# Fitting a helical minibinder to a WYL domain-containing protein

A tyrosine sits on a strand of our target, a WYL domain-containing protein from Bacillales, in a site rich in phenylalanines and edged with charged residues. Facing it is a 93-residue helical minibinder. All structures and binding effects here are model predictions, not experimental findings.

Target sequence: MTAKSVKVEKIVLLFSKSELGKLYDFFTDDEISVLEDGSLKVIFHYDSAKNILPFLLMFGRHIKILSPLWLKNEYQNEIKFICEC

Starting binder: SNAEYRRRIDELMARYKELYRIAKEYEASGKATKAELEELLAKLEELYAEVEALLEEYEREGGDSKMIDALFEFLEERIRVLYEEVDARRRAA

Structure prediction before any mutation:
């Protein structure tokens, strides 16, 4: 394991309230916040050099990427590409 | 089967979440010893090795699920990030 140099970035996600059960499969309760409207905010750190899009795409329309902007744009572009297929 | 691999990944994810909780408890207390941090690092290394072994088995059996691939990558990277966080604390202890 080459964990001595990891470039991490803080990722902020917003999920539909229906996703709560799934979120506990992947995140701990300190990473999950229930917002006033029942939606679910998730904050965690991930290696920016690694591709997280395949994981995020499993949630389809039930997820929004709030930050970072580059990841939000990449997700939106991937969704657009899938729809054109 | 992909369902069996998903179940085995879920088990490894649960172990990751337990180690994460321990790491956060140590961070909150501020009192973890260097020895306790080294033990946690060893458990993270063991978990990472088990994830890699399962991925190798999956690939040997001709695994072709994009979902399974994504779950392996997600879990491996979550472990790497936590390992670096704990290792940094160990170095400062």

That tyrosine is the target's Tyr46. The binder's third helix runs across it, the first helix meets the target's Phe26 to Glu31 stretch, and the second touches the target's Met1. Every replacement is in the binder, and each variant is compared with the best design so far, the incumbent.

## Along the first and third helices

Should E84W be a priority when choosing binders to make? Yes, predicted binding rises. Late in the third helix, Glu84 only grazes the target's Ala3, Lys4 and Val6. Tryptophan rests against the target's Val6 and Val8, a nonpolar patch that probably suits it better than a carboxylate. This variant becomes the incumbent.

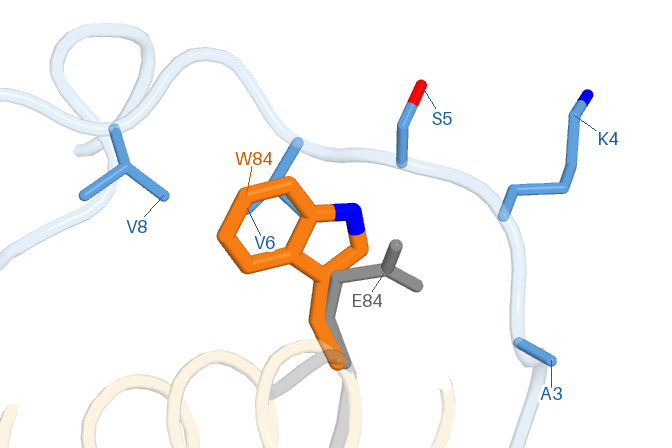
E84W near the target's Ala3, Val6 and Val8, with the old side chain in gray, the new one in orange and target residues in blue. Here and below, any dashes link polar atoms that lie close in one sampled model; a bond that most other predictions lack is treated as absent in the text.

Does M13F/E76K strengthen the binder's hold? Yes, in the model it does. On the first helix, Phe13 meets the target's Phe26 as methionine did, now ring against ring. Position 76, on the third helix, has no lasting contact either way. Meanwhile, the binder's Phe74 trades the target's Phe26 for Phe44 and Ile52. Aromatic packing may help, but neither replacement is tested alone. Both are kept.

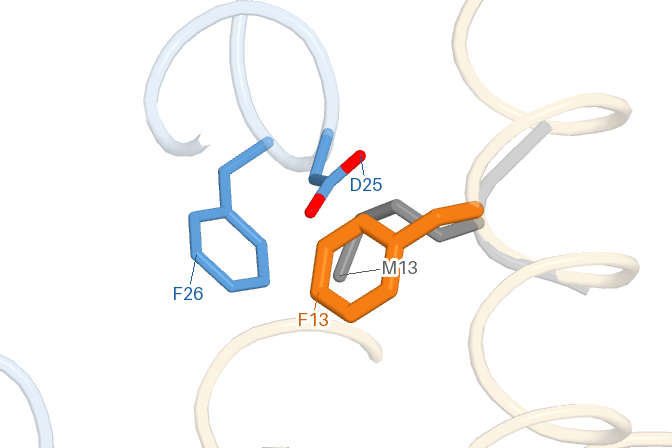
M13F beside the target's Asp25 and Phe26.

How does predicted affinity change with K24Y/A70S? It falls sharply. Tyr24, on the first helix, lies against the target's Asp30, which lysine hardly reached. Ser70, on the third, retains alanine's contact with the target's Pro54. Losing a positive charge near an acid or putting a hydroxyl on a nonpolar surface could be costly, but the contacts do not explain so large a drop.

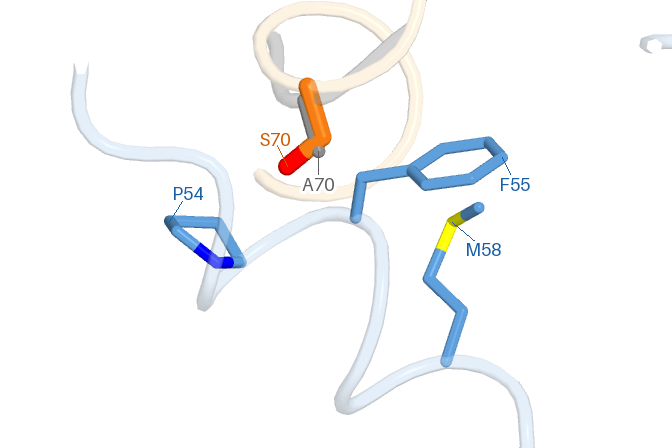
A70S near the target's Pro54, Phe55 and Met58.

Does R80G help, hurt or make no difference? It hurts predicted binding. The third helix's Arg80 touches the target's Met1 and forms a salt bridge with Asp47, despite lying near the like-charged Lys50. Glycine gives up these contacts and tends to destabilize helices, and either effect could matter.

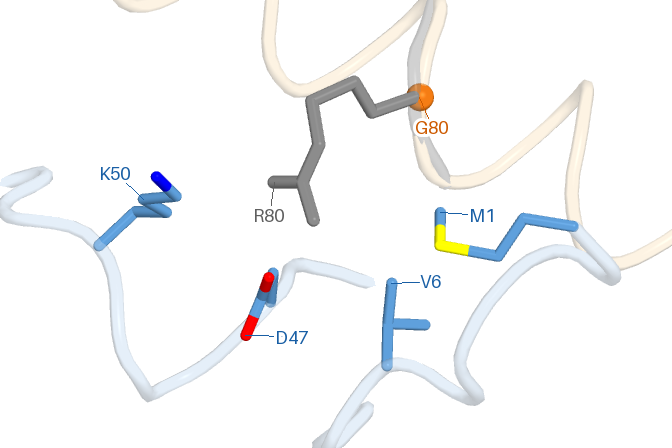
R80G near the target's Met1, Asp47 and Lys50.

## The aromatic cluster and its borders

Does F74T/R78Y make the binder bind better? No, predicted binding is far worse. In the incumbent's third helix, Phe74 nestles among the target's Phe27, Phe44, Tyr46, Ile52 and Phe55. Arg78 lies along Phe27, Phe44 and Tyr46 and pairs with the target's Glu31. The variant cannot be placed reliably, perhaps because threonine is too small and tyrosine lacks the charge.

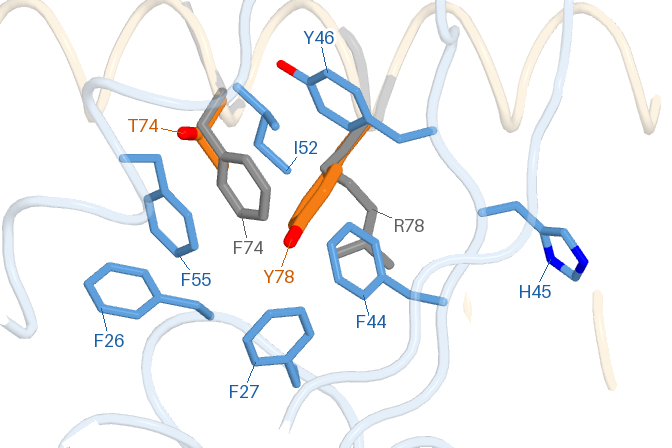
F74T/R78Y laid onto the incumbent's pose, near the target's Phe27, Phe44, Tyr46 and Phe55.

Is Y20H/Y83M worth prioritizing? Not particularly, as predicted binding is about unchanged. The first helix's Tyr20 hydrogen-bonds to the target's Asp30 and Glu31, whereas histidine bonds to Thr28 and Glu31. On the third helix, Met83 loses tyrosine's contacts with the target's Met1 and Ala3. Both sites seem tolerant, though the effects could offset each other. The incumbent stays.

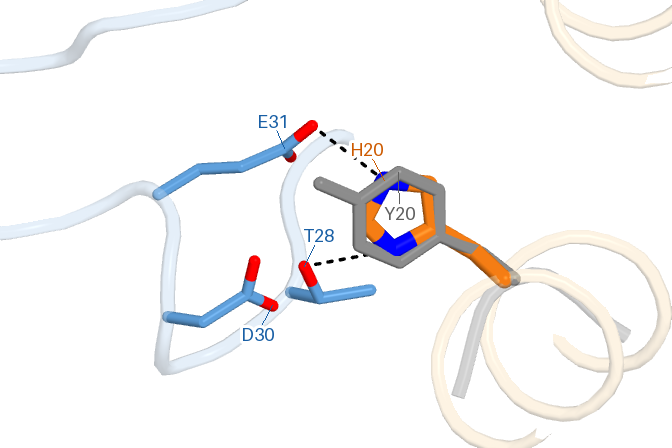
Y20H beside the target's Thr28, Asp30 and Glu31.

Does L44T/R78A tighten the interaction? No, the model predicts much weaker binding and finds no convincing pose. The second helix's Leu44 only brushes the target's Met1, though threonine might disturb the binder's own fold. Alanine at 78 can supply neither arginine's long packing surface nor its salt bridge to the target's Glu31, which makes it the likelier cause.

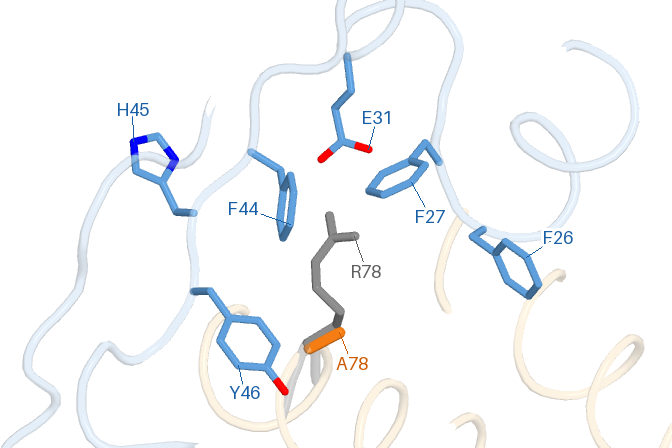
R78A laid onto the incumbent's pose, near the target's Phe27, Glu31, Phe44 and Tyr46.

What happens to predicted affinity with F74W/R78F? It drops steeply, again without a trustworthy pose. More aromatic surface might seem a good match for the target's rings, but tryptophan may crowd the space Phe74 fills, and phenylalanine cannot pair with the target's Glu31. Every variant lacking Arg78 fares badly, although each carries a second replacement.

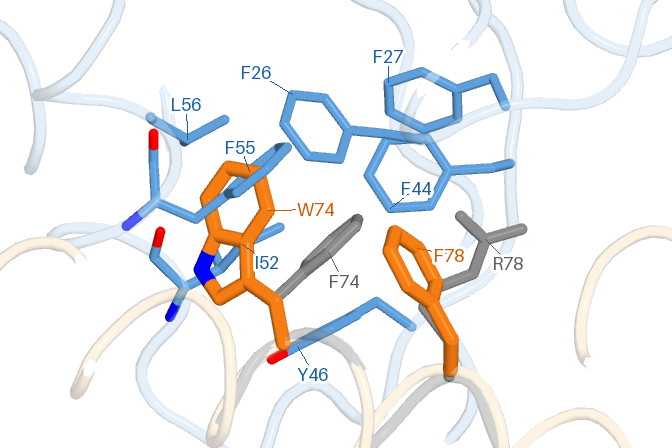
F74W/R78F laid onto the incumbent's pose, near the target's Phe27, Phe44, Tyr46 and Phe55.

## The third helix, from the valines to the rings

Is W84L helpful, harmful or neutral? Harmful, by the prediction. Leucine keeps the target's Val6 but loses Val8, and the binder's neighboring Val81 and Tyr83 shift their contacts too. Being hydrophobic is apparently not enough to match tryptophan here.

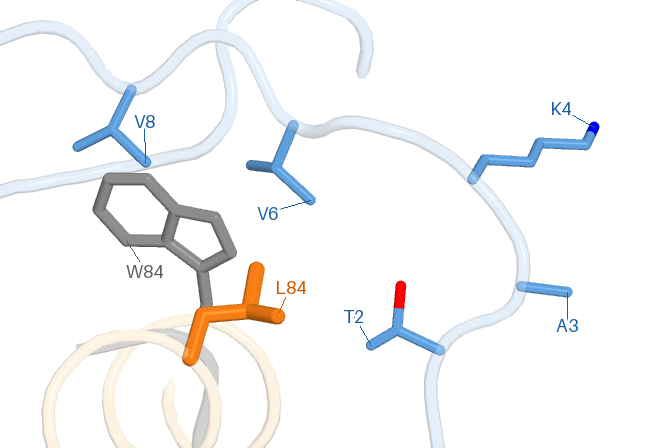
W84L near the target's Ala3, Val6 and Val8.

Does F13Y/F74H improve binding? No, computed binding is much worse. Tyr13 still rests on the target's Phe26. His74 retains the target's Tyr46 and Phe55 but lets go of Phe27, Phe44 and Ile52. A smaller, polar ring in this oily pocket is the more plausible cause, though the new hydroxyl at 13 may contribute.

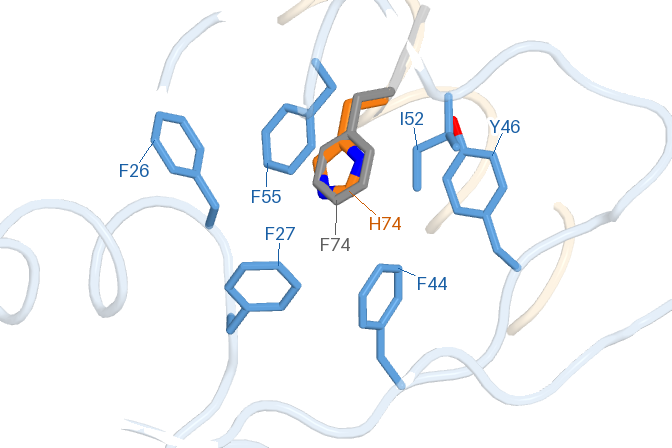
F74H among the target's Phe27, Phe44, Tyr46, Ile52 and Phe55.

Should E77V/W84A move up the list of binders to make? Yes, predicted binding improves. The third helix's Glu77 touches the target's Tyr46 and Lys50 but holds a negative charge near Asp47. Valine packs against all three without that repulsion. Ala84 contacts the target's Ala3 and Val6, giving up Val8, and the binder's Arg80 loses its salt bridge.

Charge relief is a reasonable explanation, though it is not isolated. Evidently position 84 need not be large in this setting. Both replacements pass into the new incumbent.

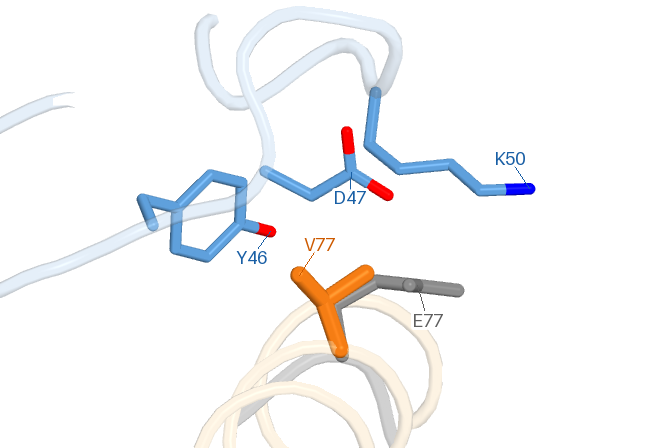
E77V beside the target's Tyr46, Asp47 and Lys50.

## Around the target's Pro54 and Met1

Does E45I/A70I give a firmer grip? No, modelled binding stays roughly where it was. The second helix's position 45 touches the target's Met1 either way. Ile70 reaches beyond the target's Pro54 to Phe55 and Met58, but the binder's Met67 and Leu71 lose Met58. Packing seems to be redistributed with little net gain, and the incumbent remains.

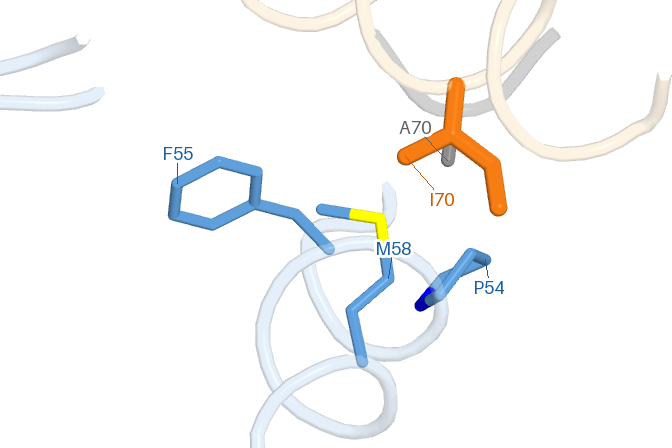
A70I beside the target's Pro54, Phe55 and Met58.

How does I79V affect predicted affinity? It holds steady. Valine is one carbon smaller, yet still reaches the target's Met1 from the third helix, so that carbon appears dispensable.

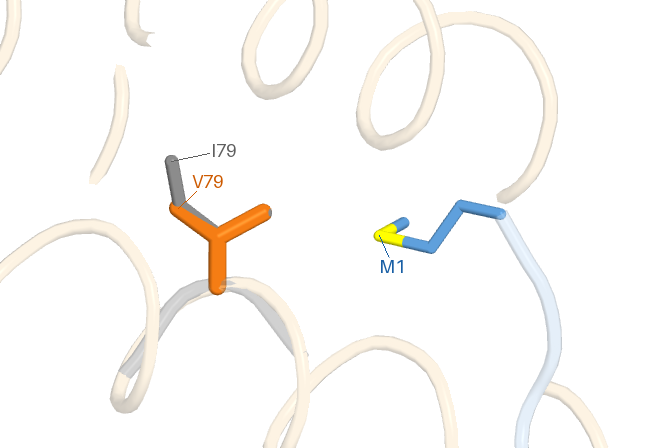
I79V next to the target's Met1.

Does E45D/I79T help or hurt? Neither, according to the model. Asp45 adds a hydrogen bond to the backbone of the target's Met1, while the more polar Thr79 nearly loses touch with that residue. A chain end is often mobile, which may explain the indifference. Neither this variant nor I79V is adopted.

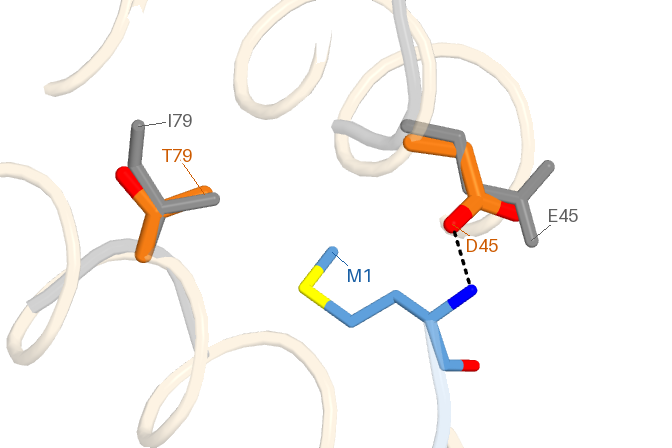
E45D/I79T around the target's Met1.

## The first helix and the target's strands

Does K17H/E85D bind any better? No, predicted binding is about the same. The first helix's Lys17 hydrogen-bonds to the target's backbone at Tyr24 and Phe27, while histidine bonds at Phe26 and still packs against Phe27 and Thr28. On the third helix, the shorter Asp85 loses glutamate's hydrogen bond to the target's His45, at no evident cost. The incumbent stands.

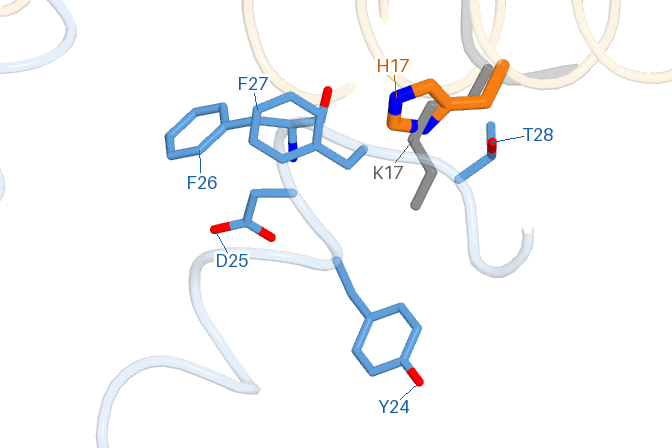
K17H beside the target's Tyr24, Phe26, Phe27 and Thr28.

Is there a reason to prioritize Y20F/E85G? None in particular, since predicted binding barely moves. Phe20 keeps its packing on the target's Thr28 and Glu31 without the hydroxyl's hydrogen bond, and Gly85 abandons the target's His45. These bonds may be worth little because water can replace them. Neither replacement is kept.

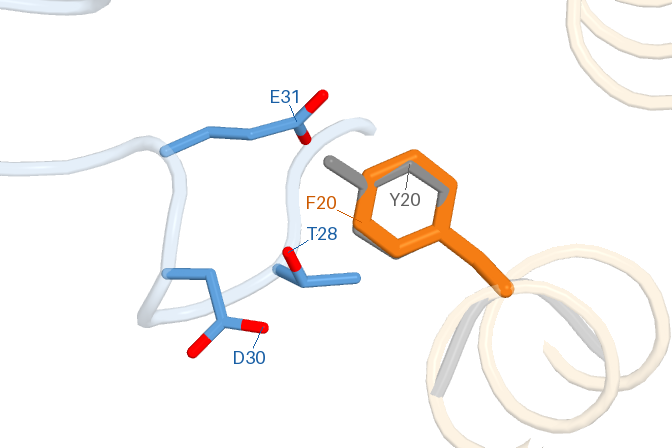
Y20F beside the target's Thr28, Asp30 and Glu31.

Does F74M/V77W strengthen the hold? No, predicted binding weakens. Met74 preserves most of phenylalanine's contacts but loses the target's Phe27. Trp77 leaves the target's Lys50, reaches Val8 and hydrogen-bonds to the backbone of His45. The whole binder shifts, and its Lys17 also loses Phe27. Tryptophan's bulk or the missing ring at 74 may be responsible.

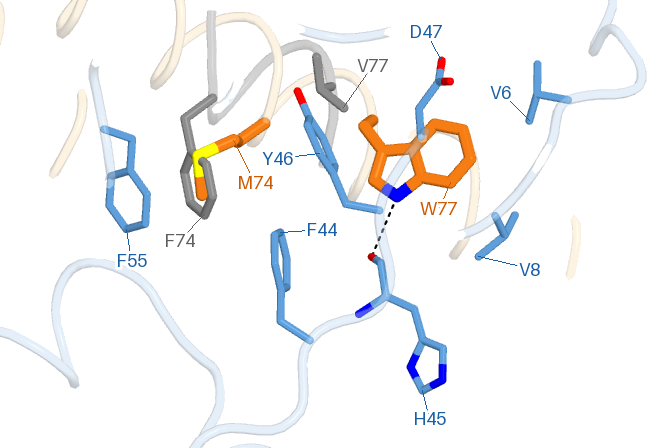
F74M/V77W near the target's Val8, Phe44, His45, Tyr46 and Phe55.

What does R6P do to predicted affinity? It leaves it essentially level. Arg6, early in the first helix, forms a salt bridge with the target's Asp25, while proline makes no lasting contact. This outlying charge pair seems to contribute little, and the incumbent stays.

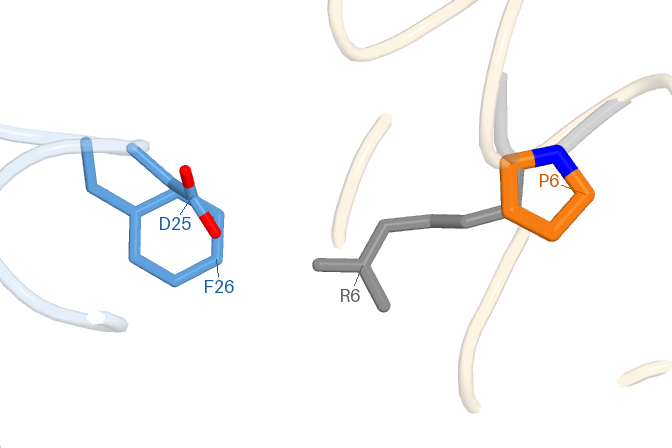
R6P near the target's Asp25 and Phe26.

## What the target wants

The best design carries M13F/E76K/E77V/E84A relative to the start. Its predicted binding is far better, and its interface is modelled with confidence.

Final binder: SNAEYRRRIDELFARYKELYRIAKEYEASGKATKAELEELLAKLEELYAEVEALLEEYEREGGDSKMIDALFEFLKVRIRVLYAEVDARRRAA

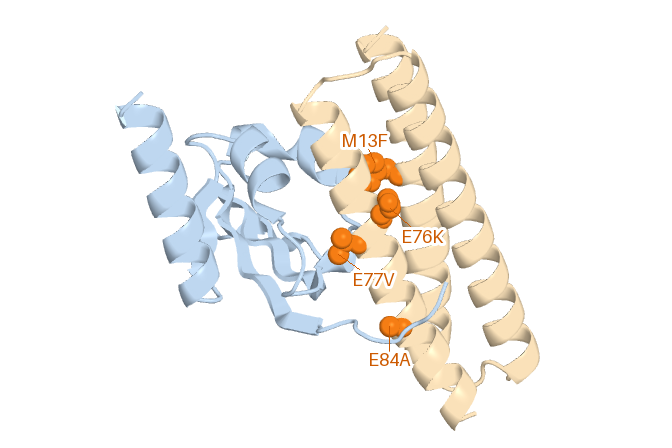
The final complex, with the target in pale blue, the binder in pale orange and side chains that differ from the start as orange spheres.

The predictions favor a core built on the binder's Phe74 and Arg78: a plain aromatic ring in the target's hydrophobic pocket, and a long, positive side chain that lies across its rings and pairs with Glu31. Every variant replacing either is predicted to bind worse, though neither is replaced alone.

Around that core, they favor phenylalanine at 13 against the target's Phe26, a compact uncharged residue at 77 beside Asp47, and arginine over glycine at 80. At 84, tryptophan beats glutamate and leucine, while alanine serves well alongside Val77. Binder positions 6, 17, 20, 45, 79, 83 and 85 look more forgiving.

The predictions argue against polar or oversized side chains at 74, losing the charge at 78, and the K24Y/A70S combination. Extra contacts at the rim are not, by themselves, a reason to expect tighter binding.